# Mutations in a minibinder against a Bacillales Nudix hydrolase domain

The starting design was a 73-residue helical minibinder directed at a Nudix hydrolase domain-containing protein from Bacillales. All structures and binding outcomes described here were computed, not measured.

Target sequence: MINTNYARSRDSAGFVLFDDQDRVLLVHQTYGEKKWHIPGGIQEDTESAWDTALRECKEEINIDIDPAKIILSGMYFLPHRNAYVFIFKALEWHGTPIPDGIEIDEVRFFDVNELPTPIENFVVERIRDAKEMISPSVFFKNHHLNDFKIIK

Starting design: MSEFEKLYENLQQQMQQFNELMEKFKQIRLDAIDDSDEDDDDKEELREYVSQQVQYRQHKFSQYIIRELRKNQ

Predicted structure:
Amino acid sequence: MINTNYARSRDSAGFVLFDDQDRVLLVHQTYGEKKWHIPGGIQEDTESAWDTALRECKEEINIDIDPAKIILSGMYFLPHRNAYVFIFKALEWHGTPIPDGIEIDEVRFFDVNELPTPIENFVVERIRDAKEMISPSVFFKNHHLNDFKIIK
Amino acid sequence: MSEFEKLYENLQQQMQQFNELMEKFKQIRLDAIDDSDEDDDDKEELREYVSQQVQYRQHKFSQYIIRELRKNQ
């Protein structure tokens, strides 16, 4: 029997910001397991993944990014959700990140080799992919539920 | 070179990359359907769904490009 619940699948998009020391910006979530994460969120019905990434960056950390200065770094399929996660890399950005104070209580830059905990293993991988990518190459991978772990 | 031309070139390059990735991922999913134990009618339904989802995402990006270019005219 084919699962007919496909129409409710929802893609998501996130945004990797590096500073001039190649440290990655992460946000600290106030809910659930209070994880460190790439800024981002669920795609809305009228949006492309690009729309989502730009909107979430503004909403969660108050940063506007020039659409001419972003690239896709990785595309990750989640078979258990029948949905994609799109990760973008900012080639240039300005301003001082500020958490939204509701879903996000802290924003901070981390050395990629000293990432904070708790953090999901797939988030660590997506960060490393973004750091290692060479434009125009883009990573694409499957991320399965059974392989999912929170690193504590 | 104008700011419009820079934006246009960036968005065209990204569209080519995105479309290539979507087609590559589509083929992986279609191959998995072909190799599955589903009957022929169910396989065809799954293939149509996968293709429609790829087209939908490509359409959404095309609409984004149109909006961004219009902002900079």
């Amino acid at each position: 029997m084919i699962n007919t619940n496909y129409a409710r699948s929802r893609d998501s998009a996130g945004f990797v910001l590096f500073d001039d020391q190649d440290r990655v910006l992460l946000v600290h979530q106030t809910y659930g397991e209070k994880k460190w994460h790439i800024p981002g969120g669920i795609q809305e019905d009228t949006e492309s993944a690009w729309d989502t990434a730009l909107r979430e960056c503004k909403e969660e950390i108050n940063i506007d990014i020039d659409p001419a200065k972003i690239i896709l770094s990785g595309m990750y399929f989640l078979p258990h959700r029948n949905a994609y996660v799109f990760i973008f890399k900012a080639l240039e950005w300005h301003g001082t990140p500020i958490p939204d104070g509701i879903e996000i209580d802290e924003v901070r830059f981390f050395d990629v080799n000293e990432l904070p905990t708790p953090i999901e293993n797939f988030v660590v991988e997506r960060i490393r992919d973004a750091k290692e990518m060479i434009s125009p190459s883009v990573f694409f991978k499957n991320h399965h539920l059974n392989d999912f772990k929170i690193i504590k | 070179m104008s700011e419009f031309e820079k934006l246009y070139e960036n968005l065209q390059q990204q569209m080519q990359q995105f479309n290539e990735l979507m087609e590559k991922f589509k083929q992986i999913r279609l191959d998995a359907i072909d190799d599955s134990d589903e009957d022929d009618d169910d396989k065809e339904e799954l293939r149509e769904y996968v293709s429609q989802q790829v087209q939908y995402r490509q359409h959404k990006f095309s609409q984004y490009i149109i909006r961004e270019l219009r902002k900079n005219q």

The binder's first helix laid F18, L21, M22 and F25 across a hydrophobic surface that included target M75, F77, Y84 and F86. Its second helix brought F61 and Y64 against target W50, while binder R57 and R67 formed salt bridges with target D11 and D51, respectively. All mutated positions below are the binder's.

## Trial 1

The mutations were Y to D at position 56, K to L at position 60 and Y to F at position 64. The first two original residues hydrogen-bonded to the target D45 backbone, the lysine also touched target T46 and S48, and the second tyrosine lay against target W50, D51 and L54.

By the model's reckoning, the variant bound more strongly than the start, and it became the best design so far. Binder D56 made no stable contact, L60 rested on target T46, E47 and S48, and F64 kept the tyrosine's partners. Burying less polar side chains may have helped, although no mutation was tested alone.

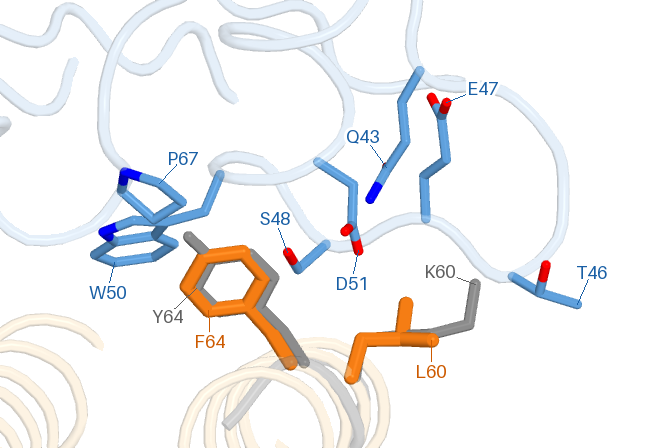
Positions 64 (Y to F) and 60 (K to L) near target T46, E47, S48, W50 and D51, with old side chains gray, new ones orange and target residues blue. Throughout, dashed lines are the polar contacts of just the one model drawn; only those that persist from model to model count as bonds in the text.

## Trial 2

F to L at position 64 replaced the ring lying against target W50, D51 and L54. The calculation suggested much poorer binding and gave no reliable placement for the binder. A smaller, branched side chain probably could not cover this patch as a flat ring did.

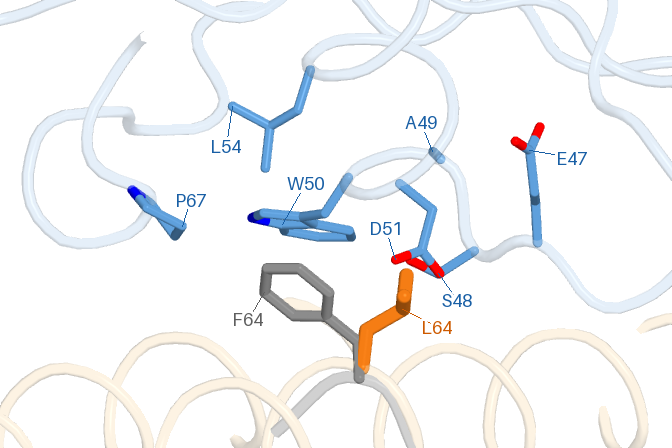
F to L at position 64, overlaid on the earlier pose, near target W50, D51 and L54.

## Trial 3

F to H at position 25 altered a residue touching target M75, F77, Y84, F140 and K141. Carrying it, the binder was predicted to bind more strongly, and the mutation was kept. Histidine stayed against target F77, Y84 and F140 and hydrogen-bonded to that tyrosine. A ring with a polar edge apparently suited this aromatic cluster.

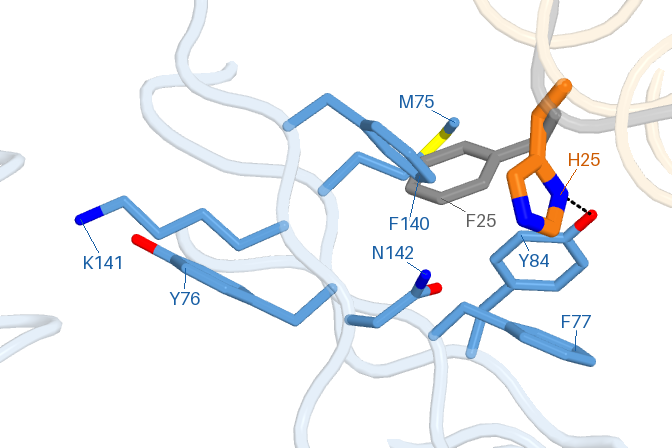
F to H at position 25 among target F77, Y84 and F140.

## Trial 4

Q to I at position 17 accompanied Q to N at position 53. The first glutamine hydrogen-bonded to the target P136 backbone and touched target V138; the second hydrogen-bonded to target S9.

The predicted outcome was a gain of affinity, and both mutations were carried forward. Binder I17 nestled against target P136 and V138, while N53 only grazed target R8. Binder N10 gained hydrogen bonds to the target P67 and I70 backbones as binder Q14 lost its bonds to target W50 and I70. Isoleucine plausibly suited its nonpolar neighbours, but its contribution was not isolated.

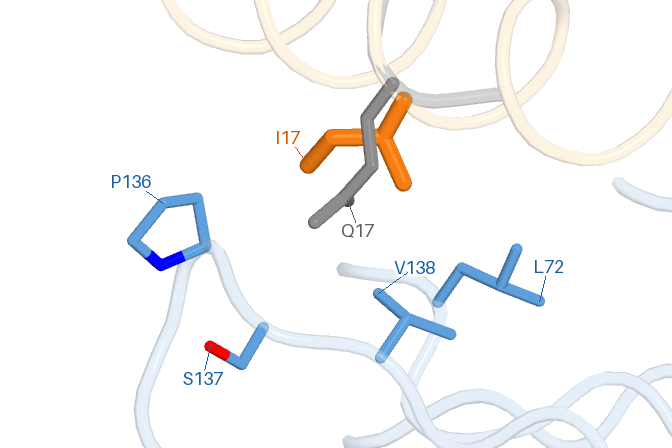
Q to I at position 17 beside target P136 and V138.

## Trial 5

This trial combined L to W at position 7, H to K at position 25 and N to S at position 53. The leucine touched target P67 and A68, the histidine sat in the aromatic cluster, and the asparagine brushed target R8.

The model judged the variant far weaker than the best design so far. The binder shifted: its W7 touched only target A68, K25 lacked the bond to target Y84, S53 had no stable partner, and N10 lost its target contacts. Added bulk at 7 or a charge among the aromatics could have been responsible.

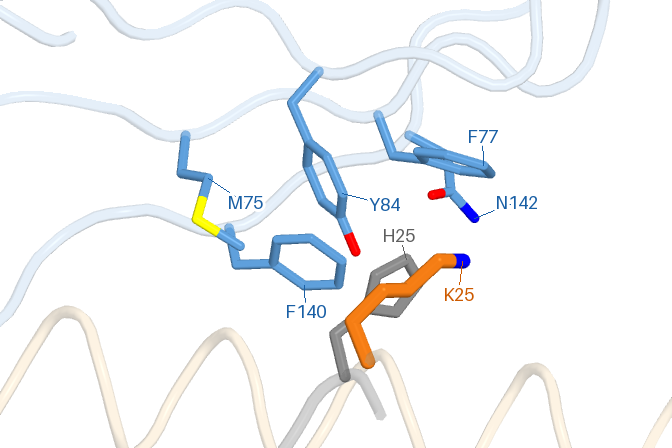
H to K at position 25 near target F77, Y84 and F140.

## Trial 6

N to F at position 10 was paired with L to I at position 46. The asparagine bonded to the target P67 and I70 backbones and touched target A68; the leucine contacted target Y6.

Modelling suggested essentially unchanged binding, and neither mutation was adopted. Binder F10 lay against target A68 and I71, and I46 against target I2 and Y6. New nonpolar contact may have offset the lost hydrogen bonds, which included that of binder Q14 to target L72.

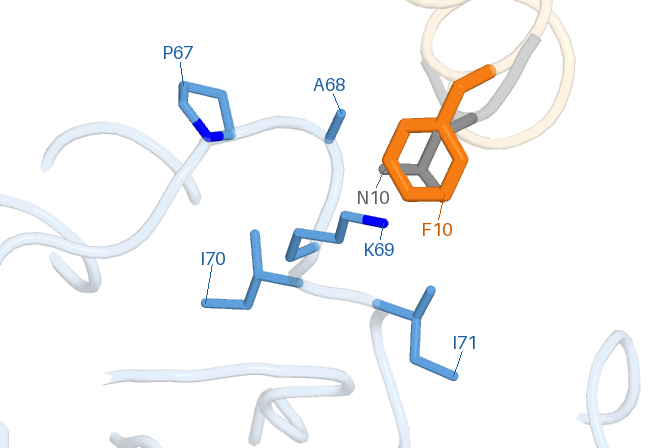
N to F at position 10 near target P67, A68, I70 and I71.

## Trial 7

The mutations were I to W at position 33 and R to F at position 57. The isoleucine touched target Y6; the arginine paired with target D11 and lay against target Y84 and the like-charged R8.

With these, the binder was expected to bind far more weakly. It took a different pose, with its W33 on target R8 and F57 on target W50 and L72. Losing the salt bridge may have removed an anchor, though the bulky tryptophan could also have contributed.

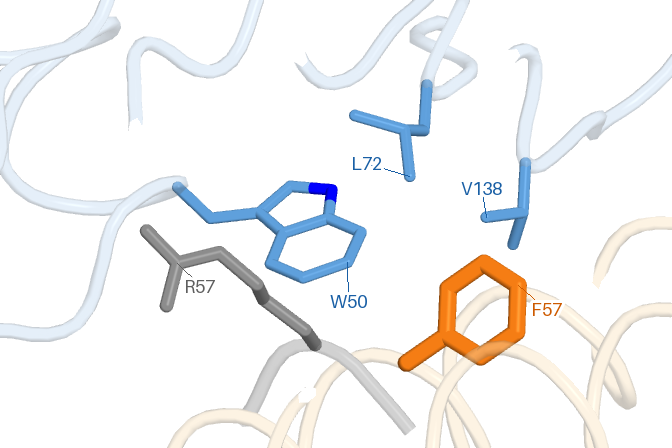
R to F at position 57, with the old binder overlaid on the new pose, near target W50, L72 and V138.

## Trial 8

L to W at position 7 joined Y to E at position 49 and E to K at position 68. The leucine touched target P67 and A68, the tyrosine bonded to the target R8 backbone, and the glutamate contacted target P67.

The predicted result was a loss of affinity. Binder W7 touched target A68 and hydrogen-bonded to target D66, E49 skimmed target Y6, and K68 remained on target P67. As in trial 5, binder N10 lost its contacts, hinting that tryptophan at 7 disturbed this end of the helix.

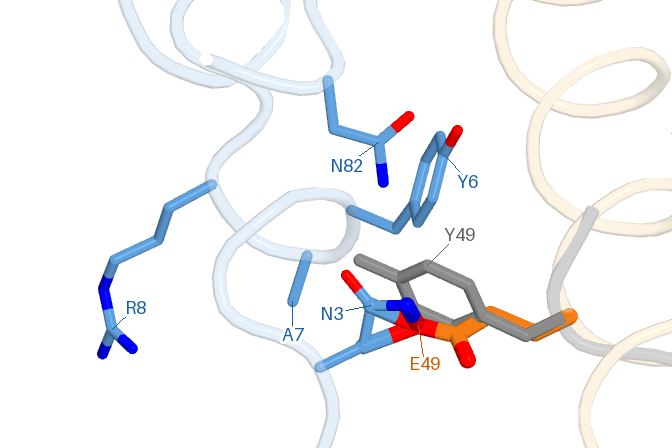
Y to E at position 49 near target Y6, A7 and R8.

## Trial 9

This trial made L to W at position 21, M to K at position 22 and E to Y at position 68. The leucine contacted target M75 and V138, the methionine target M75, Y84 and F86, and the glutamate target P67.

By the model's estimate, binding was far weaker, and no dependable binding arrangement emerged. Crowding at 21 or a buried charge at 22 could have disrupted the hydrophobic centre, but the three effects were inseparable.

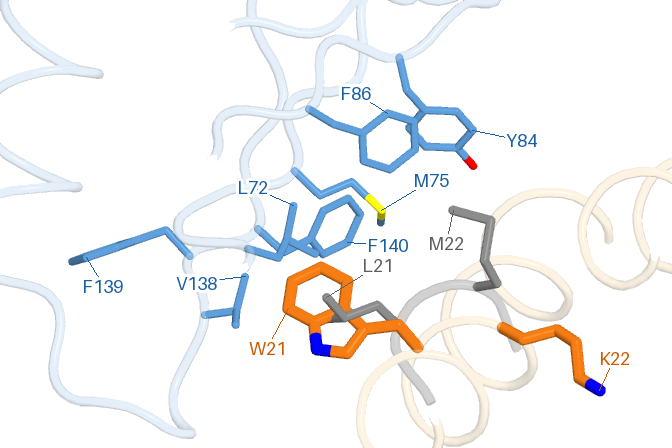
Positions 21 (L to W) and 22 (M to K), overlaid on the earlier pose, near target M75, Y84, F86 and V138.

## Trial 10

R to L at position 29 replaced a residue that lay on target F77 and hydrogen-bonded to target N82. The calculation indicated similar binding, so arginine stayed. Leucine made only marginal contact with target F77, implying that the arginine's interactions added little.

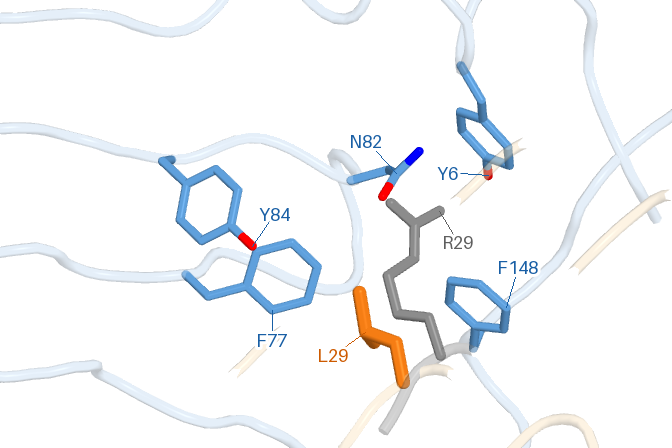
R to L at position 29 near target F77 and N82.

## Trial 11

Y to V at position 49 replaced a residue hydrogen-bonded to the target R8 backbone. The variant was predicted to bind about as well as the best design so far and was not kept. Binder V49 and V50 settled against target Y6, and binder N53 bonded to its backbone, perhaps compensating.

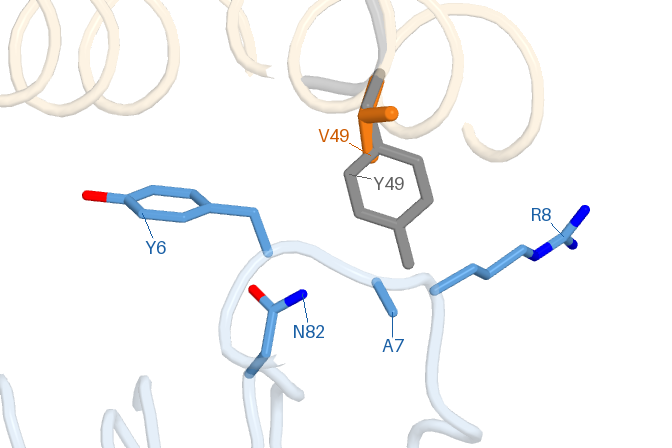
Y to V at position 49 near target Y6 and R8.

## Trial 12

F to M at position 64 again altered the contact with target W50, D51 and L54. The predicted outcome was lower affinity. Methionine reached the first two but not the leucine, and binder F18 lost contact with target W50. Together with trial 2, this suggested that the site preferred an aromatic ring to a merely hydrophobic chain.

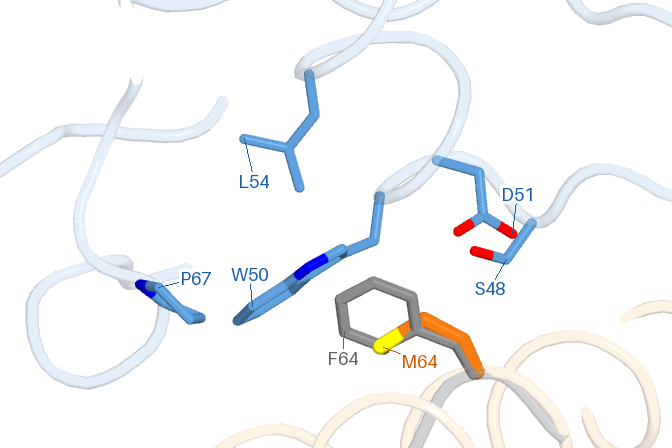
F to M at position 64 near target W50, D51 and L54.

## Trial 13

Q to M at position 14 changed a residue that touched target W50 and I71 and bonded to the target L72 backbone. The model rated this variant a weaker binder. Methionine touched all three but lacked the hydrogen bond. A polar group probably suited that backbone better, although trial 6 had lost the same bond without a net penalty.

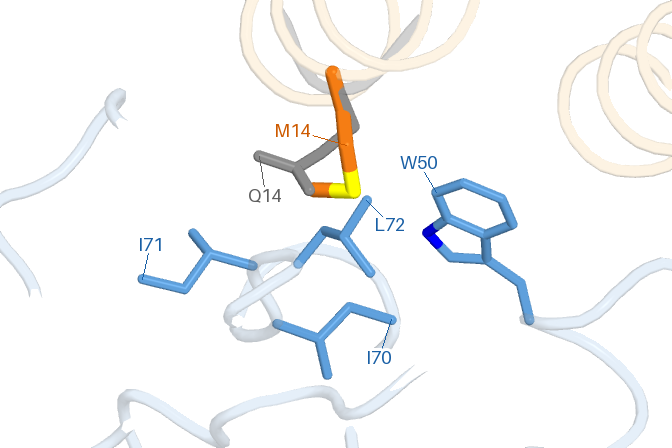
Q to M at position 14 near target W50, I71 and L72.

## Trial 14

R to K at position 57 came with L to N at position 60. The arginine paired with target D11 and touched target R8 and Y84; the leucine rested on target T46, E47 and S48.

Modelling pointed to comparable binding, and neither mutation was retained. Binder K57 preserved the salt bridge, while N60 kept the leucine's partners and bonded to the target E47 backbone. Positive charge thus seemed sufficient at 57, and 60 apparently tolerated polarity.

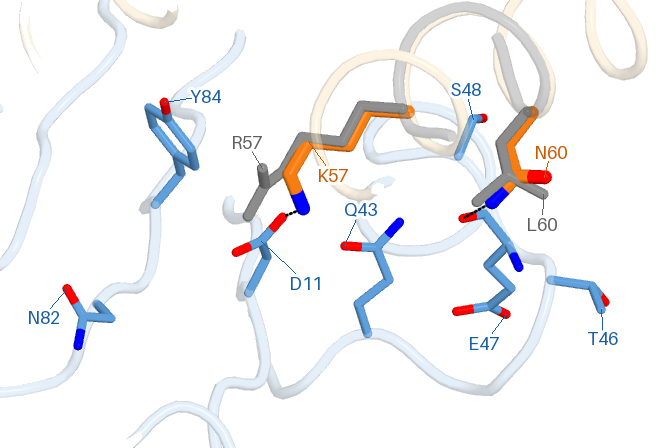
Positions 60 (L to N) and 57 (R to K) near target D11, T46, E47, S48 and Y84.

## Trial 15

The mutations were Q to L at position 14, R to L at position 29 and L to S at position 46. The glutamine contacted target W50, I71 and the L72 backbone, the arginine target F77 and N82, and the leucine target Y6.

Carrying these, the binder was predicted to be far weaker. Its L14 touched target W50 and I70 through L72 without a hydrogen bond, L29 moved to target I2, and S46 scarcely reached target T4. Because the change at 29 had been neutral alone, the lost amide at 14 or lost hydrophobic contact at 46 seemed likelier causes.

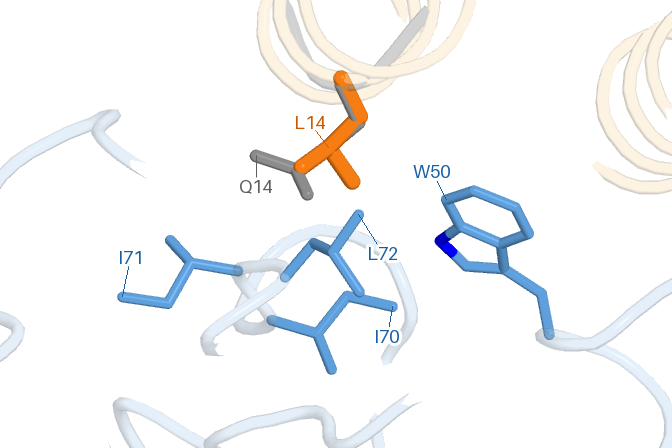
Q to L at position 14 near target W50, I70, I71 and L72.

## Trial 16

R to N at position 67 replaced the salt-bridge partner of target D51. Predicted affinity was about the same, and the mutation was not adopted. Asparagine made no lasting contact, so this bridge appeared dispensable, possibly because water competed for the charges.

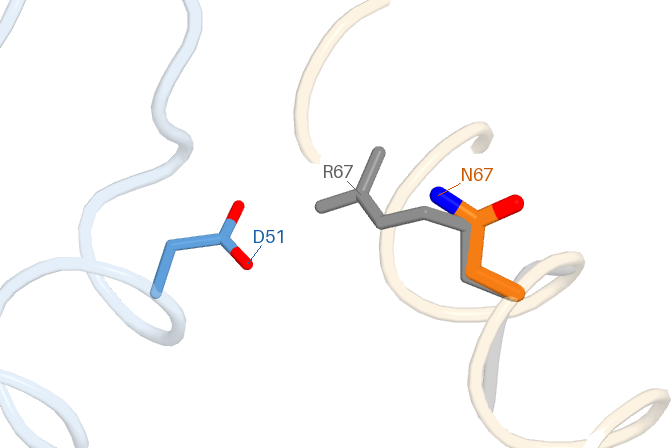
R to N at position 67 near target D51.

## Final design and target preferences

The best design overall came from trial 4 and carried I17, H25, N53, D56, L60 and F64. It was predicted to bind far better than the start, with a confidently modelled interface.

Final design: MSEFEKLYENLQQQMQIFNELMEKHKQIRLDAIDDSDEDDDDKEELREYVSQNVQDRQHLFSQFIIRELRKNQ

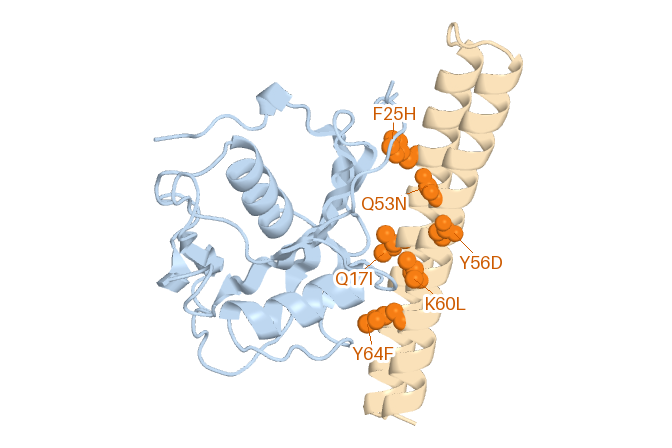
The final complex, with the target pale blue, the binder pale orange and side chains differing from the start as orange spheres.

The predictions favored an aromatic ring at binder position 64 against target W50, D51 and L54, histidine at 25 beside target Y84, and glutamine at 14 near the target L72 backbone. Combined mutations gave weaker support for isoleucine at 17, uncharged hydrophobic residues of moderate size at 21 and 22, and a positive charge at 57 facing target D11. Binder F18 and F61 also touched target W50 but were never varied.

Binder positions 29, 49 and 67 each tolerated a single substitution, and 10 and 60 tolerated changes made in pairs. The predictions argued against leucine or methionine at 64 and a nonpolar replacement at 14. Less certainly, they disfavored tryptophan at 7, 21 or 33, lysine at 22 or 25, serine at 46, and loss of the charge at 57.